Side-chain replacements in a minibinder against a Tannerella forsythia protein

The target is the fucosyltransferase C-terminal domain-containing protein from Tannerella forsythia.

Target sequence: MMVSSPFNKSHRLEYIQELMKYIKIDSYGKVFNNKRLENDTGQTSKLELYRNYKFVIAFENSIETDYVTEKFFDPLSVCSVPIYYGAPNIKEFMPGENCFIDVRDFNNPYELSLYINDCCNDDSLYQTFFYWKDKPLCHSFIQKAVLQYENPFIRLCKFLSSR

Starting minibinder sequence: SLENARRVARLFARMDRVSDKIVAIAKRGSPDDLPEFKALAAEYFETVTELYYRAASFEQGMEVFYKMAKLKKEINEALDELEAQ

Predicted complex (target, then binder):
Amino acid sequence: MMVSSPFNKSHRLEYIQELMKYIKIDSYGKVFNNKRLENDTGQTSKLELYRNYKFVIAFENSIETDYVTEKFFDPLSVCSVPIYYGAPNIKEFMPGENCFIDVRDFNNPYELSLYINDCCNDDSLYQTFFYWKDKPLCHSFIQKAVLQYENPFIRLCKFLSSR
Amino acid sequence: SLENARRVARLFARMDRVSDKIVAIAKRGSPDDLPEFKALAAEYFETVTELYYRAASFEQGMEVFYKMAKLKKEINEALDELEAQ
Repeated sequence: MMVSSPFNKSHRLEYIQELMKYIKIDSYGKVFNNKRLENDTGQTSKLELYRNYKFVIAFENSIETDYVTEKFFDPLSVCSVPIYYGAPNIKEFMPGENCFIDVRDFNNPYELSLYINDCCNDDSLYQTFFYWKDKPLCHSFIQKAVLQYENPFIRLCKFLSSR
Repeated sequence: SLENARRVARLFARMDRVSDKIVAIAKRGSPDDLPEFKALAAEYFETVTELYYRAASFEQGMEVFYKMAKLKKEINEALDELEAQ
């Protein structure tokens, strides 16, 4: 039986190392910290960096159901395509169809690299990752966003009711 | 369309106003605010739901998502402070 959560923390780095054999990946080391980015609010500067890349590695620190972070959403907000490895239920969080690449859809990093290179060499194929922007947001994304407020609103309601 | 863009802008402004009022209620922690909170929560839900269905771009949809996350954080922080008293 394969256990993915604690074992996969180091597997993330190994996957990236193998992928680097087949495609050029710019790694900033501390690529998501403010040290590289000039005089900035962090989030905004990170998003400006992402605009320069067709694809951004979006590997979560843990592989858990519902554990989806800004690593997935931030590239989408600046018209970059996240290459995702994380929550098994990630499709419930996508704002539209074909907005990202799931590494689980590929047998190995080599096959993923072939697909990425095809997208880099064919602008019409790359543009298909953005067709969703002209369509309504996915219903599942709306449902997940709405459910985020049950807990804090319920907590506040209970607090006020208890006097 | 231009009409939809103006409607979306008004909905974002309403979302911000309702959020600020809910945070103020959370910071006060007074049971007297419970009826107002219930009305604001209903208005917030309606506003968010309408924004998601009217959003013309993914950037607008992501803005709704990040604003909701901000409100969650602010409510929890306010209540954490009150419970620590």

Every structure and binding outcome described here is a computational prediction, and none is measured.

1. The predicted binding call for M68→Q, against the starting design as reference, is a gain. In binder helix 3, M68 rests against target Y149, whereas Q68 hydrogen-bonds to the backbone of target A145. Glutamine has about the reach of methionine but ends in an amide, which plausibly suits a site where the target's main chain is accessible. This variant becomes the reference.

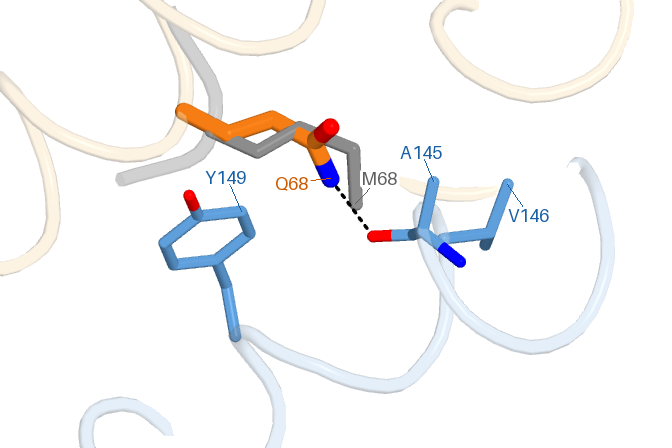
M68→Q beside target A145, V146 and Y149, with the old side chain in gray, the new one in orange and target residues in blue. Only one of the repeated predictions is pictured each time, with dashes for its possible hydrogen bonds; some don't hold up in repeat predictions, and the text doesn't count them.

2. Under Y66→I, interaction with the target is predicted to be disfavored. Y66, in binder helix 3, hydrogen-bonds to target D74. Isoleucine is shorter and has no polar group to offer that carboxylate, which may matter, but the model cannot place I66 reliably, so the explanation is tentative. The reference keeps Y66.

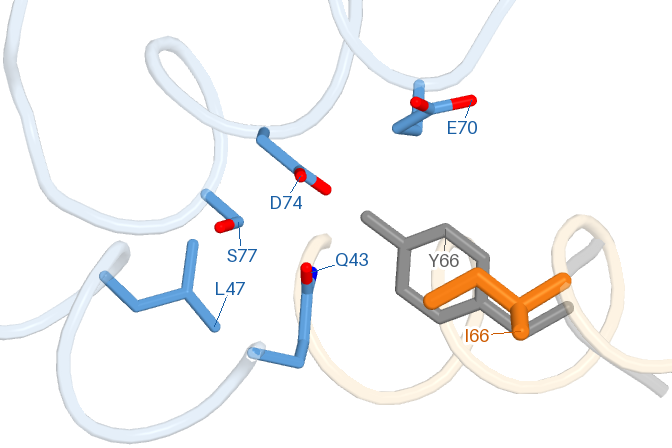
Y66→I with target Q43, L47, E70, D74 and S77.

3. M62→W is evaluated for its effect on binding, and the computed call is about neutral. In binder helix 3, M62 touches target F73 and S77, and W62 extends this to L76, P95 and W132. Meanwhile, binder F58 loses target P95 and L137, binder Y53 loses its hydrogen bond to target H139, and binder N76 gains a backbone hydrogen bond with target R155. The indole seems to win surface at the expense of its neighbors. M62 stays.

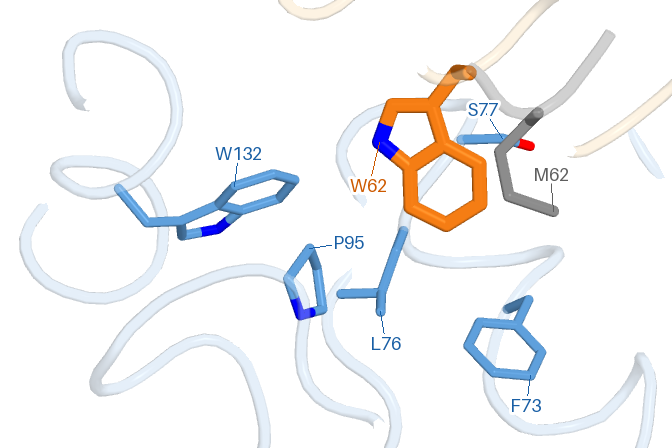
M62→W with target F73, L76, S77, P95 and W132.

4. From what the model says, F65→W likely enhances binding. F65, in binder helix 3, lies against target F73, A145 and Q148. W65 holds those contacts and also reaches target F141, while a backbone hydrogen bond appears between binder N76 and target R155. The larger ring probably covers this partly aromatic surface more fully. W65 joins Q68 in the reference.

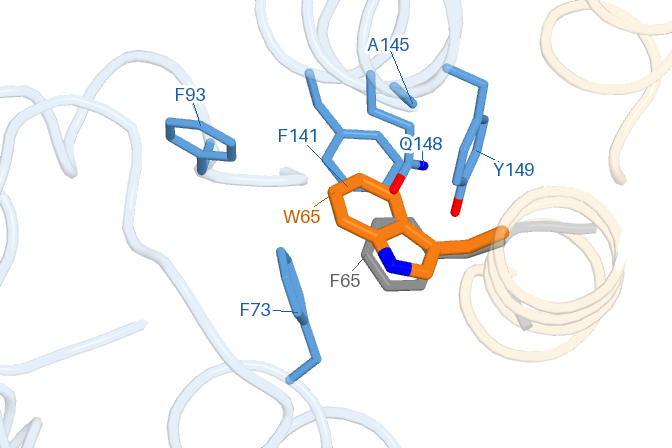
F65→W with target F73, F141, A145 and Q148.

5. The modeled binding call for I22→V/F45→K is a gain. In binder helix 1, V22 meets target F153 as I22 does. In helix 2, position 45 exchanges the phenylalanine's contact with target V146 for a lysine contact with target Y149, and binder N76 loses its backbone bond with target R155. Lysine can lay its methylenes along a ring while leaving its charge in water, which may help, although the two effects are not separated. Both replacements are carried forward.

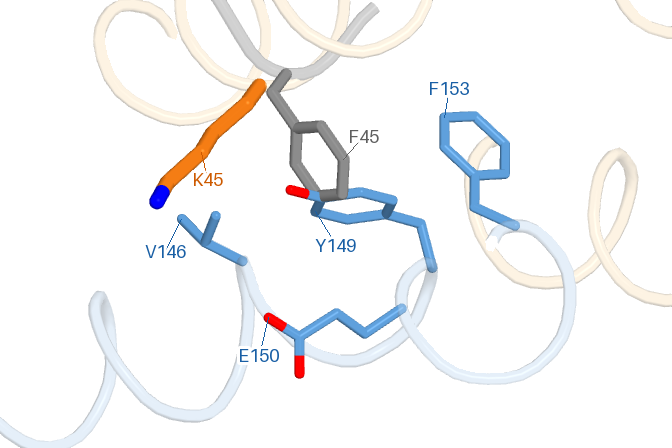
F45→K with target V146, Y149, E150 and F153.

6. Under A41→R/Y52→F, interaction with the target is expected to be disfavored. Both positions are in binder helix 2. R41 retains the alanine's contact with target F153 and adds a salt bridge to target E150. F52 stays on target I142, A145 and V146 but lacks the tyrosine's contact with F141. Binder V22 also leaves target F153, and binder Q68 loses a hydrogen bond to the backbone of target V146. The new salt bridge apparently does not repay these losses, and either replacement could be responsible. Neither is kept.

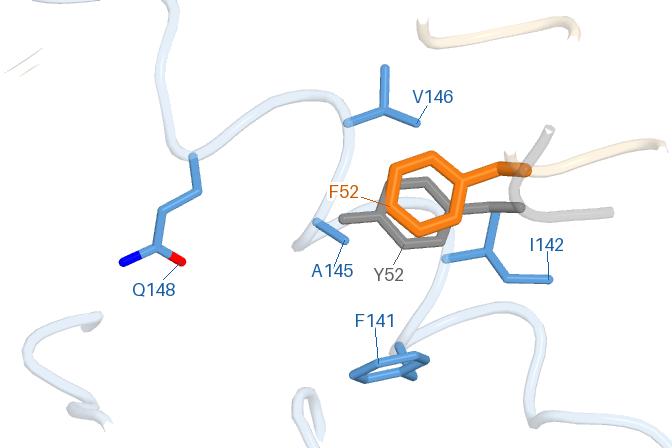
Y52→F with target F141, I142, A145, V146 and Q148.

7. Y66→R/I75→V is evaluated, and the predicted effect on binding is roughly neutral. In binder helix 3, R66 gives up the tyrosine's hydrogen bond to target D74 and finds no lasting partner. V75 keeps target P152 but trades F153 for L156, and neighboring binder N76 gains contact with target P152 and a backbone bond with R155. Losing the D74 bond is therefore not always costly overall: a polar arginine may be better tolerated than the isoleucine of step 2, or the changes around V75 may compensate. The reference is unchanged.

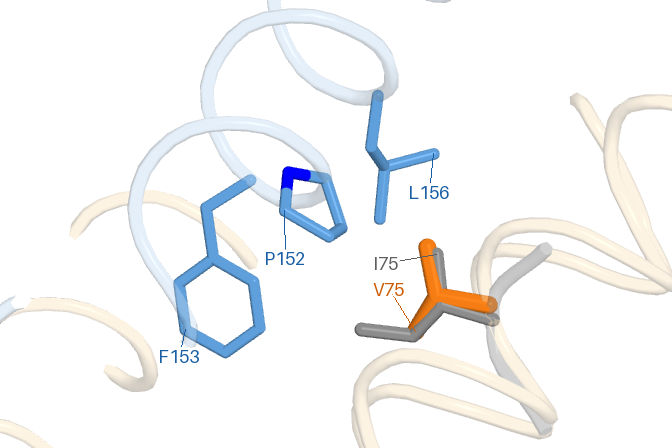
I75→V with target P152, F153 and L156.

8. According to the model, A69→Q/E83→D likely enhances binding. In binder helix 3, A69 only grazes target Q148, while Q69 is long enough to hydrogen-bond to it. Near the end of that helix, D83 preserves the glutamate's salt bridge to target R155 but no longer touches F159. Binder K72 gains contacts with target Q148 and Y149. A closer fit around Q148 is a plausible cause, though this step does not isolate it. Both replacements enter the reference.

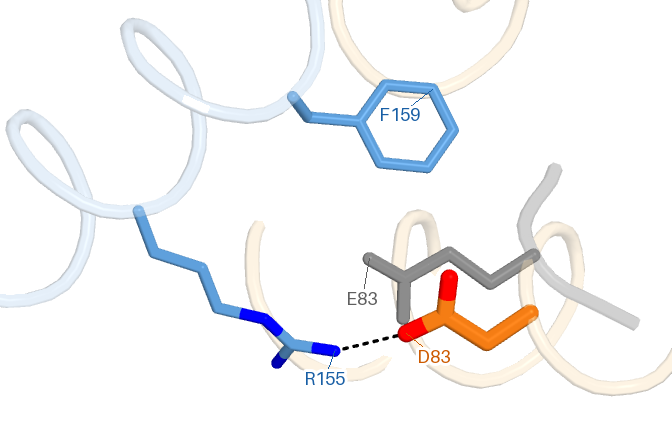
E83→D with target R155 and F159.

9. The predicted binding call for W65→Q is a large loss. W65 lies against target F73 and Q148, whereas Q65 touches and hydrogen-bonds to Q148 but leaves F73. Nearby in helix 3, binder M62 also loses target F73, and binder Y66 loses its hydrogen bonds to target Q43 and D74. Together with step 4, this suggests that a broad aromatic face supports this whole region in a way an amide cannot. W65 stays.

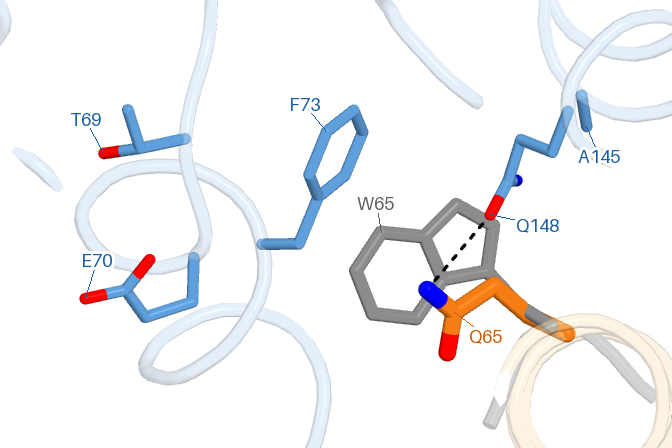
W65→Q with target T69, E70, F73, A145 and Q148.

10. Under Y44→V/F58→S, the modeled interaction is disfavored. In binder helix 2, V44 keeps target F153 but loses the tyrosine's contact with Y149. In helix 3, F58 occupies a largely hydrophobic patch formed by target F73, L76, S77, P95, W132, L137 and F141. S58 instead touches target W132, K133 and L137 and hydrogen-bonds to the backbone along that stretch. Binder Y52, S57 and E59 gain contacts there too, while binder V22, V48 and Y53 lose contacts elsewhere. The added hydrogen bonds seem not to make up for the missing rings, although the cost cannot be assigned to one position. Both replacements are dropped.

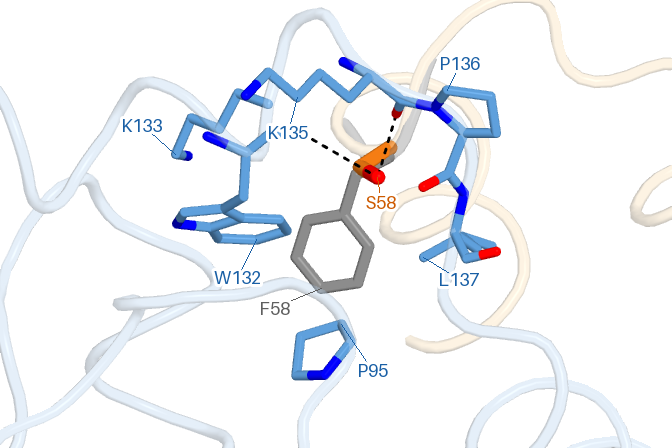
F58→S, with the old binder laid onto the new pose, beside target P95, W132, K133, K135, P136 and L137.

11. Y52→F/Q69→A is evaluated for binding, and the computed call is strongly unfavorable. In binder helix 2, F52 meets target I142, A145 and V146 just as Y52 does, but adjacent Y53 loses target H139 and I142. In helix 3, A69 cannot make the glutamine's hydrogen bond to target Q148. Binder M62 gains target F141, and binder Q68 gains bonds to the backbone of target Q148 and Y149, evidently without compensating. Y52→F also appears in the loss at step 6, and Q69→A undoes part of step 8, so both are suspect. Neither is kept.

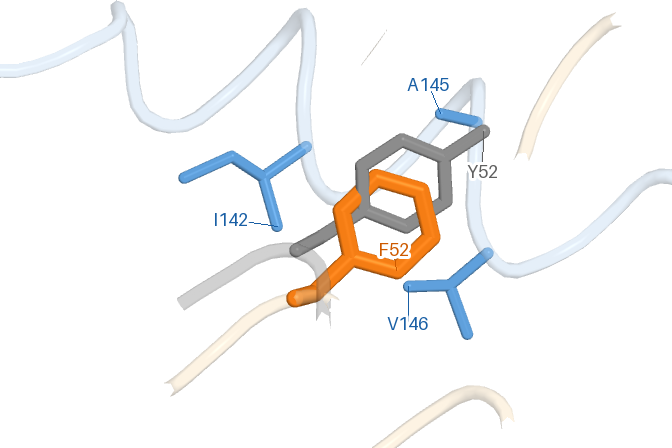
Y52→F with target I142, A145 and V146.

12. The model indicates that G61→A likely enhances binding. G61, in binder helix 3, has no persistent contact with the target, while the methyl group of A61 sits against target F141. It probably fills a small gap, and alanine's greater preference for helices may help as well. A61 is carried forward.

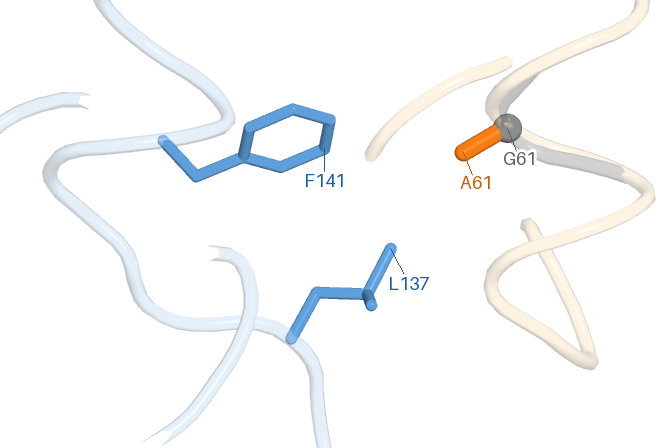
G61→A with target L137 and F141.

13. The computed binding call for A55→W/K72→W is a loss. A55, in a binder loop, just brushes target L137, and W55 makes no stable contact. In helix 3, W72 reproduces the lysine's contacts with target Q148, Y149 and P152, including the hydrogen bond to the Q148 backbone. Binder Y53 loses its bond to target H139, and binder F58 loses target F73. The extra bulk thus finds no new partners and may disturb existing ones. The reference keeps A55 and K72.

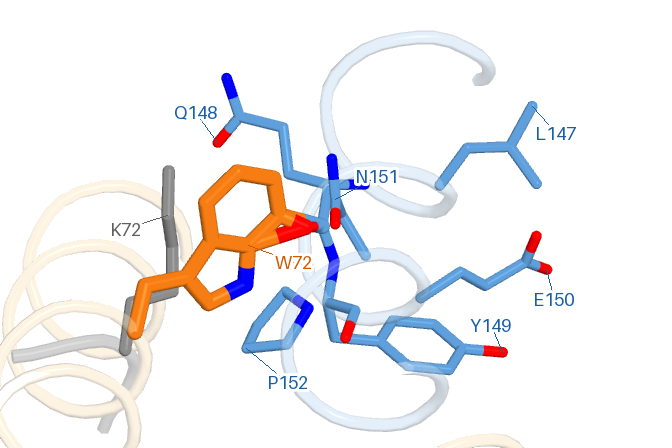
K72→W with the target stretch from L147 to P152.

14. Under Q68→H, interaction is predicted to be strongly disfavored. From binder helix 3, Q68 hydrogen-bonds to the backbone of target A145 and V146. H68 bonds to the backbone of target Q148 instead and adds contact with Y149 and P152. Binder W65 gains a bond to target Q148, but binder V22, L34 and Y52 lose target F153, S161 and I142, respectively. Since methionine and histidine both rank below glutamine, the site seems to reward a flexible amide that reaches the A145 backbone, and polarity alone looks insufficient. Q68 stays.

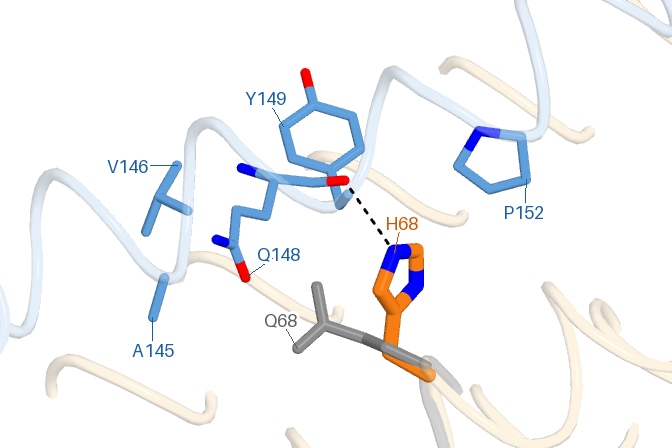
Q68→H with target A145, V146, Q148, Y149 and P152.

15. G29→Y/M62→F is evaluated, and the predicted binding call is strongly unfavorable. G29, in a binder loop, scarcely reaches target F159 and L160, whereas Y29 rests on F159. In helix 3, F62 keeps the methionine's contact with target F73 and adds S77. Binder A61 loses target F141, and binder Q68 no longer lies against target Q148. These modest shifts do not explain so large a drop. The loop may need glycine's backbone freedom, and tryptophan is tolerated at position 62 in step 3, but neither replacement is tested alone. Both are dropped.

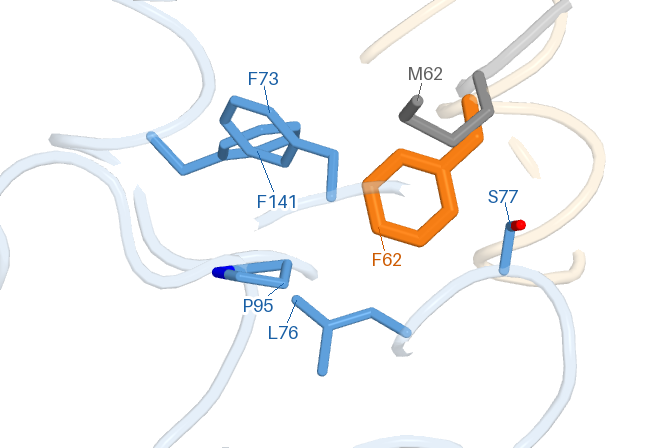
M62→F with target F73, L76, S77, P95 and F141.

The best design overall is the reference from step 12, which carries I22→V/F45→K/G61→A/F65→W/M68→Q/A69→Q/E83→D. It ranks far above the start in predicted binding, and its interface is modeled with confidence.

Final sequence: SLENARRVARLFARMDRVSDKVVAIAKRGSPDDLPEFKALAAEYKETVTELYYRAASFEQAMEVWYKQQKLKKEINEALDELDAQ

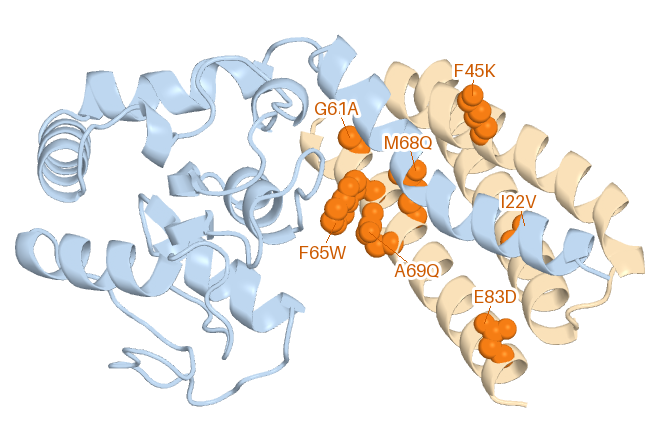
The whole final complex, with the target in pale blue, the binder in pale orange and side chains that differ from the start as orange spheres.

For this target, the predictions favor a binder that covers the hydrophobic surface around target F73 and F141 while hydrogen-bonding to the backbone at A145 and V146. The clearest evidence, from single replacements, supports a large aromatic at binder position 65, alanine over glycine at 61, glutamine at 68, and tyrosine over isoleucine at 66, facing target D74. Paired replacements give less direct support to binder Y44, K45, Y52, F58 and Q69.

The rest of the modeled interface is less tested. Nonpolar binder residues, including V22, L34, F37, L71, I75 and L79, cover the target helix from P152 to L160. Acidic binder D80 and D83 pair with target R155, and binder Y53 hydrogen-bonds to target H139.

The predictions argue against a polar side chain in place of binder W65 and against histidine at 68. With less certainty, they disfavor shrinking the aromatics at binder 44 and 58, or adding bulk at 29, 41, 55 and 72. Throughout, a new contact tends to be favored when the binder's existing hold on the target survives the change.